# Mutational analysis of an antibody Fv against NADH dehydrogenase subunit E

The surface covered by this antibody Fv is a largely helical face of NADH dehydrogenase subunit E from Rhodobacterales. It combines exposed methionines and leucines with small polar side chains and several basic residues.

Target sequence: MIRHLAYPALIALMAAPASAAPITEDPEIKSVMIENMIVTELTSLCPGLAPRTRQVNAQAKSMLARITEKGYGADEVQALQDPAYLAELSRESDAFFAANGVEKRNTEAMCAFGKAQIAARSPLGKLMKNR

Starting design: VH: QVQLVQSGAEVKKPGASVKVSCKASGYILPSDEFHWVRQAPGQGLEWMGRIYPNSGRTKYAPRLQDRVTMTRDTSTSTVYMELSSLRSEDTAVYYCARYIALFQSFYWGQGTTVTVSS VL: DVVMTQSPLSLPVTLGQPASISCKSSQSRFDEDTEAQIHWFQQRPGQSPRRLIYKDFSPFSGVPDRFSGSGSGTDFTLKISRVEAEDVGVYYCMQALGDLVTFGQGTRLEIK

Folding the sequences together gives this model.
Amino acid sequence: MIRHLAYPALIALMAAPASAAPITEDPEIKSVMIENMIVTELTSLCPGLAPRTRQVNAQAKSMLARITEKGYGADEVQALQDPAYLAELSRESDAFFAANGVEKRNTEAMCAFGKAQIAARSPLGKLMKNR
Amino acid sequence: QVQLVQSGAEVKKPGASVKVSCKASGYILPSDEFHWVRQAPGQGLEWMGRIYPNSGRTKYAPRLQDRVTMTRDTSTSTVYMELSSLRSEDTAVYYCARYIALFQSFYWGQGTTVTVSS
Amino acid sequence: DVVMTQSPLSLPVTLGQPASISCKSSQSRFDEDTEAQIHWFQQRPGQSPRRLIYKDFSPFSGVPDRFSGSGSGTDFTLKISRVEAEDVGVYYCMQALGDLVTFGQGTRLEIK
Repeated sequence: MIRHLAYPALIALMAAPASAAPITEDPEIKSVMIENMIVTELTSLCPGLAPRTRQVNAQAKSMLARITEKGYGADEVQALQDPAYLAELSRESDAFFAANGVEKRNTEAMCAFGKAQIAARSPLGKLMKNR
Repeated sequence: QVQLVQSGAEVKKPGASVKVSCKASGYILPSDEFHWVRQAPGQGLEWMGRIYPNSGRTKYAPRLQDRVTMTRDTSTSTVYMELSSLRSEDTAVYYCARYIALFQSFYWGQGTTVTVSS
Repeated sequence: DVVMTQSPLSLPVTLGQPASISCKSSQSRFDEDTEAQIHWFQQRPGQSPRRLIYKDFSPFSGVPDRFSGSGSGTDFTLKISRVEAEDVGVYYCMQALGDLVTFGQGTRLEIK
């Protein structure tokens, strides 16, 4: 019984994660995806900014580990490519820039914001560097 | 579902230019990259360059930068590659490839055959 | 400039047997914070290339479990544990390092 309880406990750990909830509703996964989206928006737009690729890759590996830990499989993960979900992430990114007083159509403002994040060593700034 | 559809085959004379289009379906993210890669008959893959569709910023392979131009039309989700001063050695299949940075994934178009002959 | 060297360039394999393709980069890091991304592509006869994803990189993979990738630094390997007839084609490694993208020469896998 005791060793069988360990196996049921391992199964319960696999079943205890929010495996019943859609992956697109997971706040931890969404937060990482929005952060990555913001970094890539800044670095793709501003020539003076570059991603810290080692840090970005580490974040991606950590997210994959969380997906596995929560029991999401390939079918569930496909939902992360749903156009409606990606549009939601984009709206969250837009809201982030607006809350920080940054007009996304203004390249100079976006560059200045990214450089300020690096200087402040904010969570976003730790994912970028000056080129 | 991400799909890329390229324009049809082209036959050109030396000295002409060719412009190949690549239309993306689905939602295009600001961080997406569109790469152009060509393959001469019986040869391997050669990277030509990349464009960010959101900003229009480009990076070209040094060997081609004097002759290649990449552009985009955000209203139609289409990117373009133009190669000028064509030579017979530019005969190749030209692929667009979409890199989705968020997923670290590539998706390839069907290819466009460009034949340069007199 | 970065050079990607694949070996072997031609790989005849008996059905059901393992296959291994090596890729070496002349440079995999610019600095402390910038490291290479390695991608593997499969091009079947008459088709566009498609990306092969290492199992340990992404649950997004539609690639059979018999494909695996490994390596670090400048040395990378693609392995097929049991070659099937559908695996015939040319395999390319690709390194993305900063703004630079470089393909290997390709490895032609054939059933002997």

All structures and binding outcomes here are computed predictions, not measurements. Binder residues are marked HC (heavy chain) or LC (light chain), unmarked residues belong to the target, and numbering is sequential along each chain. Each mutant is built on the running best, initially the starting design, and compared with it.

## 1. HC P30H

The binder is changed by HC P30H, and enhanced binding is predicted to follow. Both residues lie against E41, although histidine may offer the carboxylate a more polar neighbor. The contacts do not explain the gain, as HC S31 loses its hydrogen bond to T40 and HC Y27 leaves P83. The mutation is carried forward.

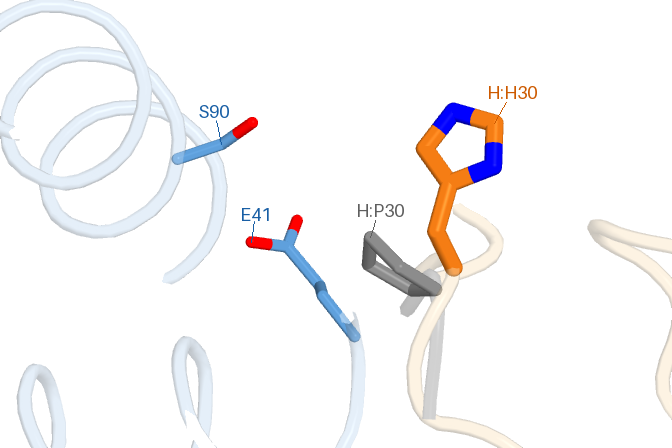
HC P30H with E41 and S90, showing the old side chain in gray, the new in orange and target residues in blue. Dashes in these pictures mark polar contacts in a single prediction; some don't hold up in repeat predictions, and the text doesn't count them.

## 2. HC Y27N/LC Q37M

Under HC Y27N/LC Q37M, the interface is expected to become weaker. The CDR-H1 tyrosine rests on L86 and hydrogen-bonds to S90, whereas the shorter asparagine holds neither. Methionine also forfeits the bond from LC Q37 to N57. Either loss could contribute, and the mutant is discarded.

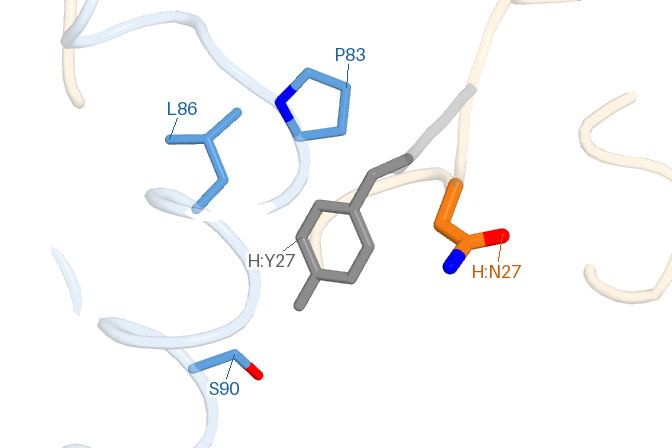
HC Y27N with P83, L86 and S90.

## 3. HC N54A/LC T34N

HC N54A/LC T34N likely disfavors complex formation in the model. Hydrogen bonds from HC N54 to S44 and from LC T34 to K129 disappear, and the binder shifts on the target. A new salt bridge between LC E32 and K129 apparently fails to compensate. Neither mutation is kept.

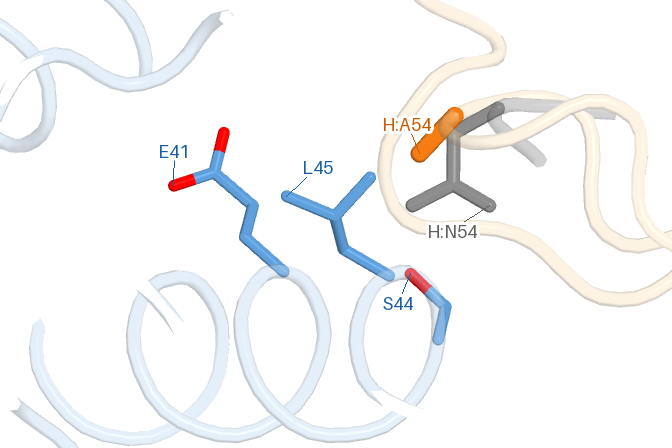
HC N54A with E41, S44 and L45.

## 4. HC Y52L/N54M

The HC Y52L/N54M substitutions reduce predicted affinity. The original tyrosine lies against S44 and the asparagine hydrogen-bonds to it, but neither nonpolar replacement keeps hold of the target. Neighboring HC S55 also releases S44 and L45, suggesting that these CDR-H2 contacts support one another. The running best stands.

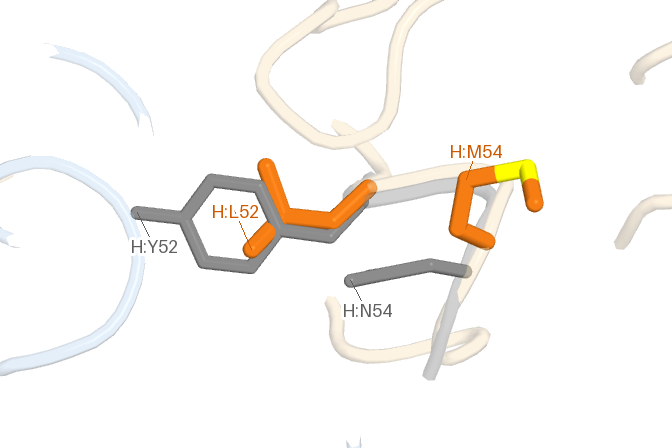
HC Y52L/N54M, with the old binder superimposed on the new pose.

## 5. LC Q37I/G98E

The computed affinity of LC Q37I/G98E, set against the running best, comes out even. Isoleucine cannot maintain the hydrogen bond to N57, which suggests that this bond is dispensable, and LC position 98 makes no lasting contact with either residue in place. The pair is not retained.

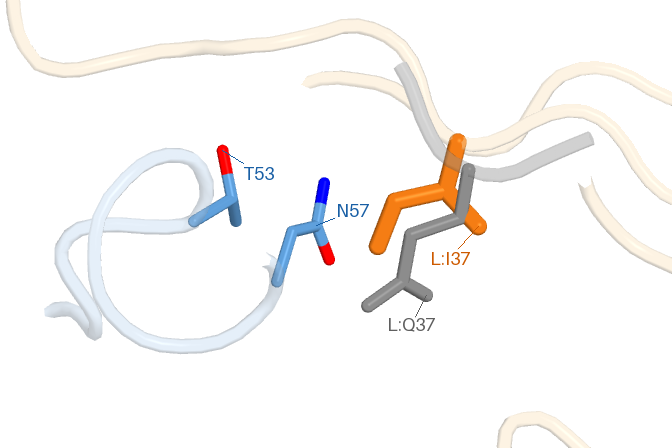
LC Q37I with T53 and N57.

## 6. HC P53Y/LC F30L

Per the model, HC P53Y/LC F30L probably boosts affinity. Neither position engages the target consistently before or after. Elsewhere, HC Y27 now meets P83, HC A101 meets T40 and HC F103 meets L86, so the effect may be an indirect one on loop shape. The contributions cannot be separated, and both mutations enter the running best.

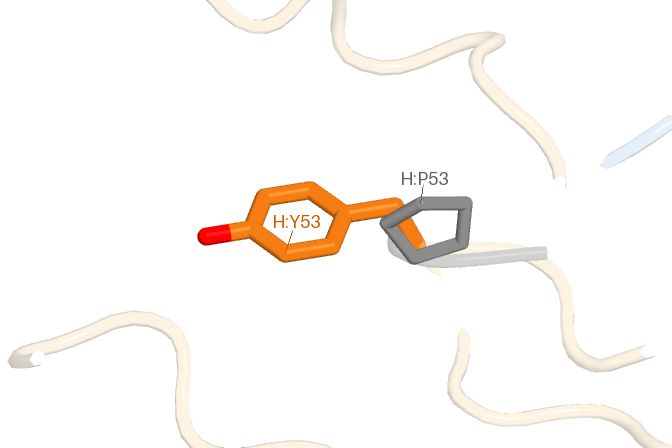
HC P53Y, with no target residue near enough to be drawn.

## 7. HC R57S/LC P59L

Changing the binder by HC R57S/LC P59L has no net effect on predicted binding. Serine removes a positive charge near R131 but gives up contact with P47 and a hydrogen bond to the S44 backbone. Leucine reaches M63 and L64, which the proline does not. These effects may cancel, and neither mutation is kept.

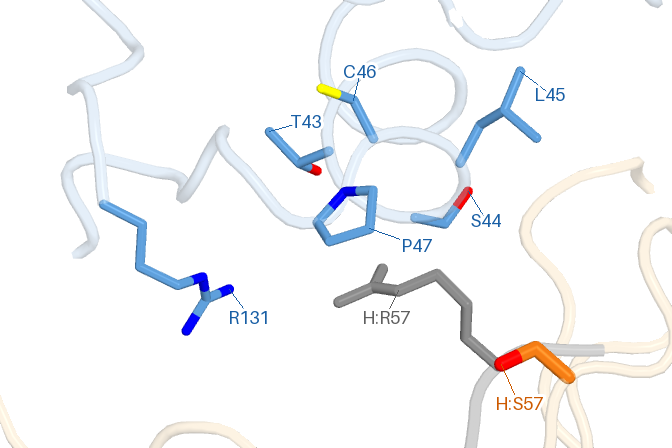
HC R57S with the T43–P47 segment and R131.

## 8. LC R29S/Q37E

Under LC R29S/Q37E, the modelled interface becomes neither stronger nor weaker. With the arginine gone from beside R54, LC E35 forms a salt bridge there. The new glutamate exchanges the N57 hydrogen bond for contact with T53, while HC N54 and HC S55 lose their bonds to S44, perhaps offsetting the better charge pairing. The running best is unchanged.

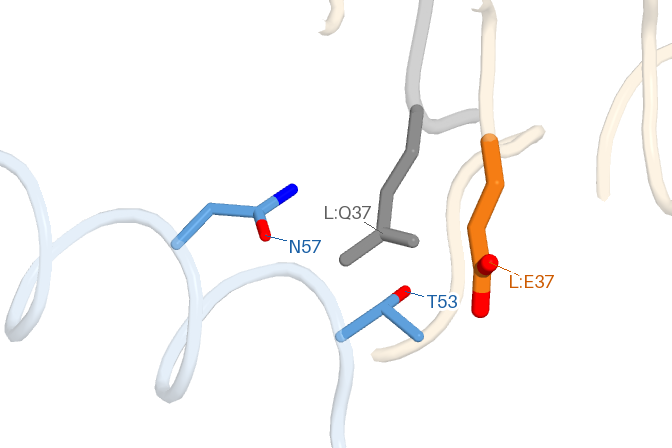
LC Q37E with T53 and N57.

## 9. HC F103V/LC P59Y

HC F103V/LC P59Y is predicted to leave complex formation unaffected. The phenylalanine spans M33, L80, Q81 and L86, of which valine retains only Q81. The tyrosine adds packing against L64, A74 and V77 and a backbone hydrogen bond with Q78, plausibly repaying that loss. The pair is set aside.

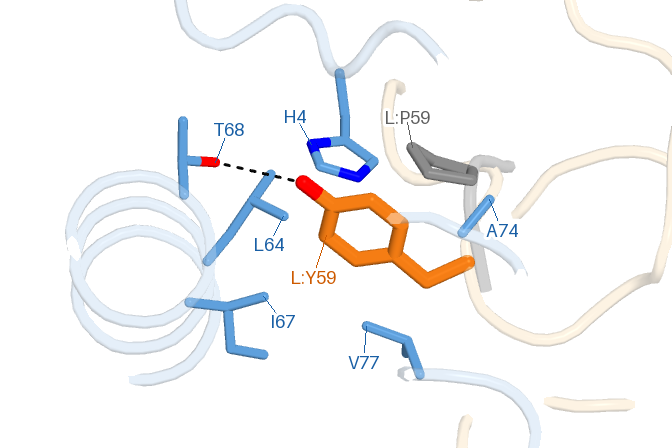
LC P59Y with nearby target residues, including L64, A74 and V77.

## 10. HC A101P

The HC A101P substitution is neutral with respect to predicted affinity. Alanine and proline both sit against T40, so either compact side chain appears adequate at this point in CDR-H3. The mutant does not replace the running best.

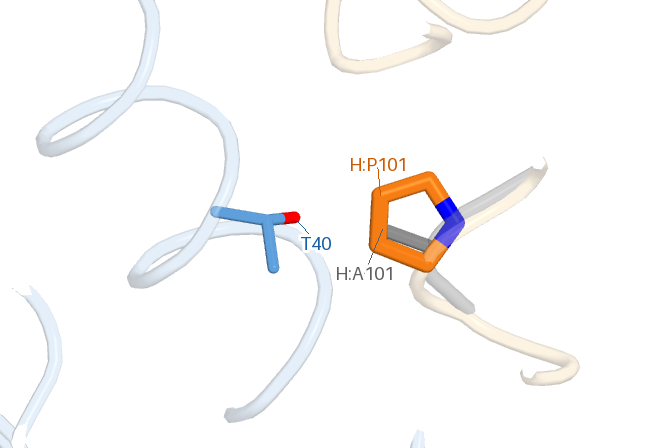
HC A101P with T40.

## 11. HC R57L/LC F57N

The expected affinity of HC R57L/LC F57N comes out level with the running best. Leucine keeps the P47 contact, shedding both the bond to S44 and the charge near R131. Asparagine gives up the aromatic packing against A60 and L64. Reduced repulsion may balance these losses, and the mutant is not adopted.

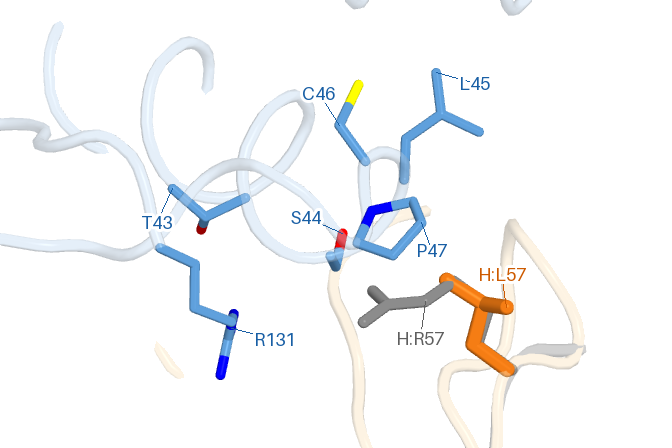
HC R57L with the T43–P47 segment and R131.

## 12. HC A101P/Q104F

According to the model, HC A101P/Q104F probably raises affinity. Where glutamine only grazes V56, N57 and A60, phenylalanine settles against V56 and A60, small nonpolar residues that a flat ring can cover. A salt bridge also forms between LC D56 and K61. Because the proline, again beside T40, is neutral alone, the phenylalanine is the likely source of the gain. Both are carried forward.

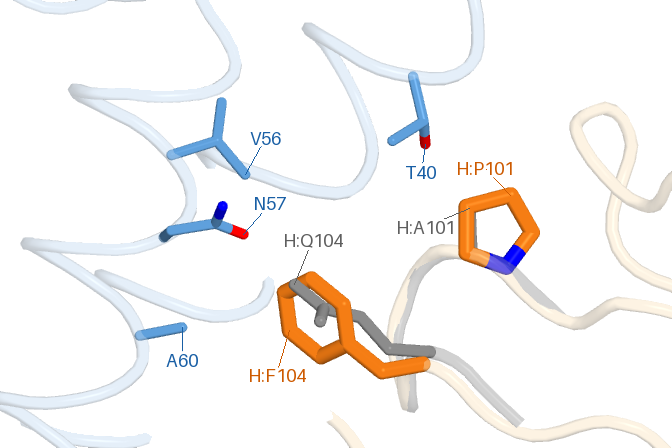
HC A101P/Q104F with T40, V56, N57 and A60.

## 13. HC P101A/S105K

When the binder is changed by HC P101A/S105K, no net effect on binding is predicted. Alanine loosens the T40 contact, and lysine, like serine, only brushes Q81. This agrees with a minor role for the proline, which nevertheless stays in the unchanged running best.

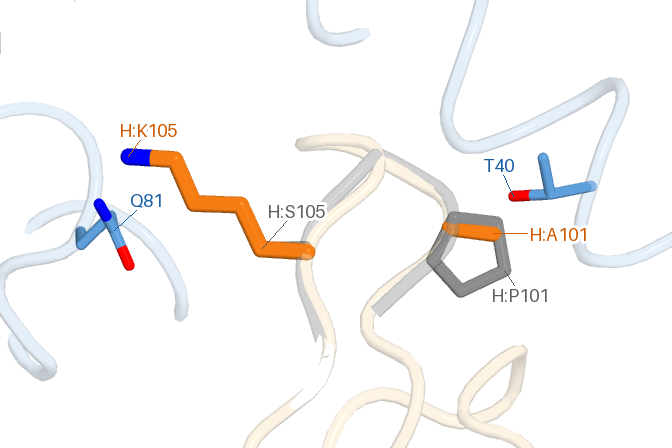
HC P101A/S105K with T40 and Q81.

## 14. HC H30P/LC Q37E

Under HC H30P/LC Q37E, the interface is expected neither to strengthen nor to weaken. Proline makes less contact with E41, and glutamate keeps T53 but loses the bond to N57. A new salt bridge from LC E35 to R54 may compensate. Neither mutation is retained.

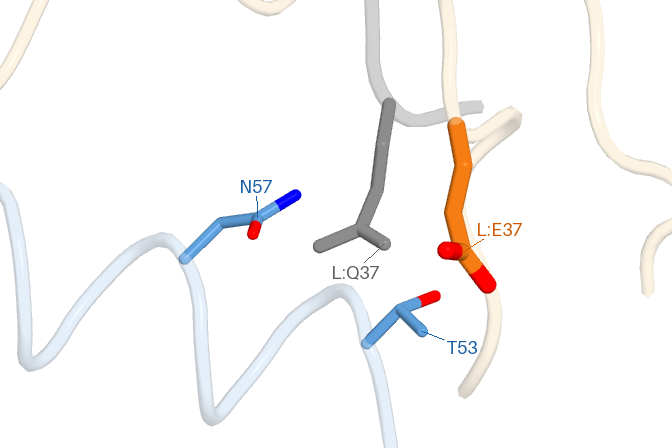
LC Q37E beside T53 and N57.

## 15. HC H30P/LC R29S

HC H30P/LC R29S likely leaves modelled complex formation unaffected. Proline here preserves the E41 contact, while serine removes the like charge near R54, which again pairs with LC E35. Either this masks the loss of histidine, or histidine matters less in this background. The running best stands.

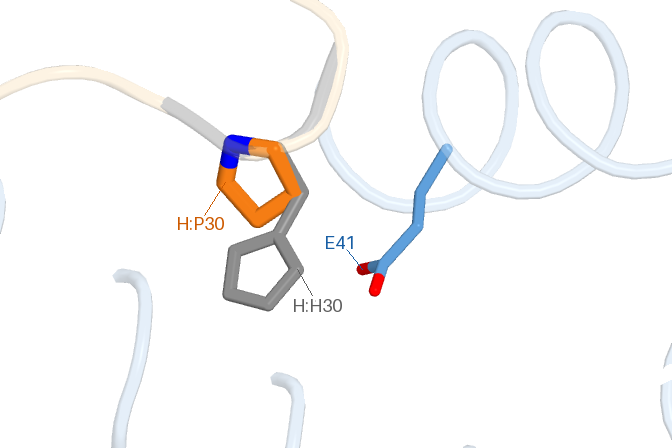
HC H30P with E41.

## 16. LC Q37E/S58P

The LC Q37E/S58P substitutions are neutral for computed affinity. Glutamate again touches T53 without bonding to N57, and proline, like serine, only skims L64. Both positions appear tolerant, and the mutant is not carried forward.

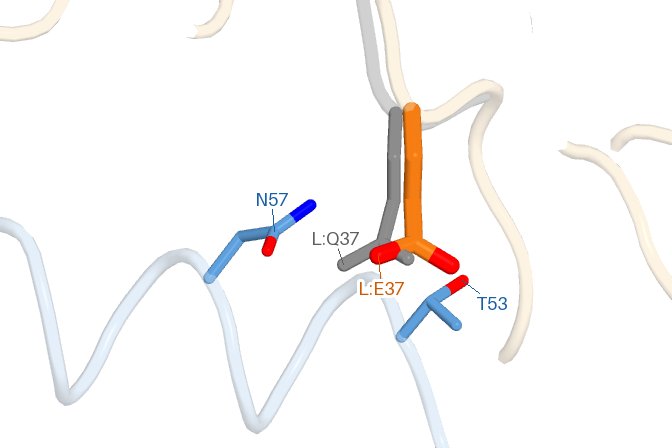
LC Q37E shown with T53 and N57.

## 17. HC L102F/F104Y

The predicted affinity of HC L102F/F104Y, set against the running best, comes out behind. HC F102 covers M33, N36 and M37, as the leucine does. HC Y104 keeps A60 but trades packing against V56 for hydrogen bonds to its backbone and to N57, while HC P101 leaves T40. Crowding by the larger residue or the cost of burying a hydroxyl could be responsible. Both mutations are discarded.

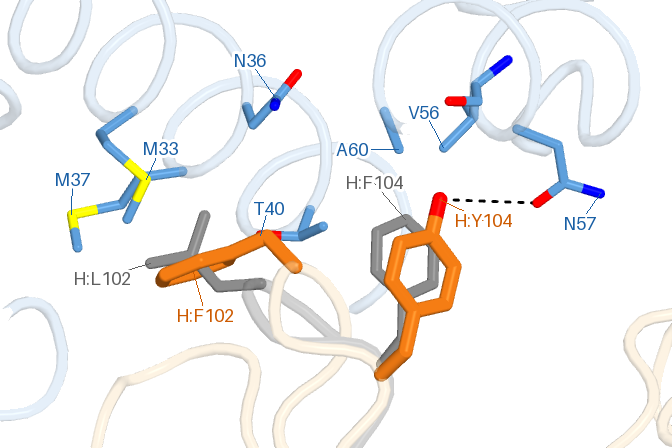
HC L102F/F104Y with M33, N36, M37, T40, V56, N57 and A60.

## The resulting design and the preferences of the target

The best design overall is mutant 12, which carries HC P30H/P53Y/A101P/Q104F and LC F30L and is predicted to bind far better than the starting design.

Final design: VH: QVQLVQSGAEVKKPGASVKVSCKASGYILHSDEFHWVRQAPGQGLEWMGRIYYNSGRTKYAPRLQDRVTMTRDTSTSTVYMELSSLRSEDTAVYYCARYIPLFFSFYWGQGTTVTVSS VL: DVVMTQSPLSLPVTLGQPASISCKSSQSRLDEDTEAQIHWFQQRPGQSPRRLIYKDFSPFSGVPDRFSGSGSGTDFTLKISRVEAEDVGVYYCMQALGDLVTFGQGTRLEIK

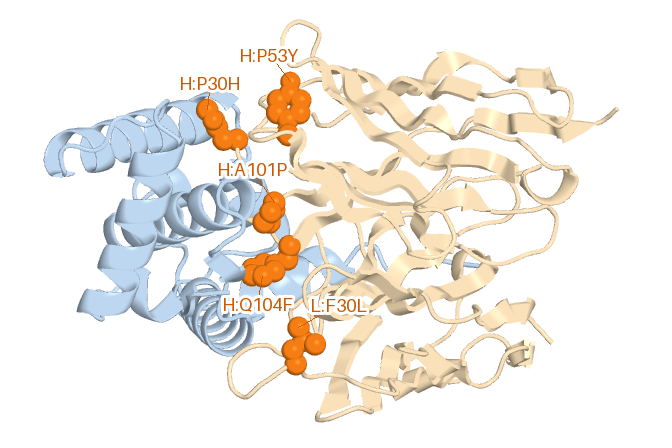
The final complex, with the target in pale blue, the binder in pale orange and side chains that differ from the start as orange spheres.

The predictions favor a hydrophobic CDR-H3, with HC L102 against M33 and M37, HC F103 against M33, L80 and L86, and, on the clearest evidence, HC F104 over V56 and A60. Alanine or proline suffices opposite T40. Around this core, they favor side chains that can hydrogen-bond: HC Y27 at L86 and S90, and HC Y52, HC N54 and HC S55 around S44. Histidine opposite E41 helps in the starting background, and HC P53Y/LC F30L helps as a pair without direct contact.

The basic part of the site is met by acidic residues, with LC D31, LC D33, LC D56 and LC D99 pairing with K129, R52, K61 and R131 respectively, although no mutant tests them directly. Mutants that remove the binder's arginines near R54 or R131 bring no net predicted gain, and LC position 37 accepts isoleucine or glutamate.

The changes to avoid are all inferred from paired mutations. The predictions disfavor shortening HC Y27, replacing the polar side chains at HC positions 52 and 54 with nonpolar ones, and enlarging HC L102 while adding a hydroxyl to HC F104.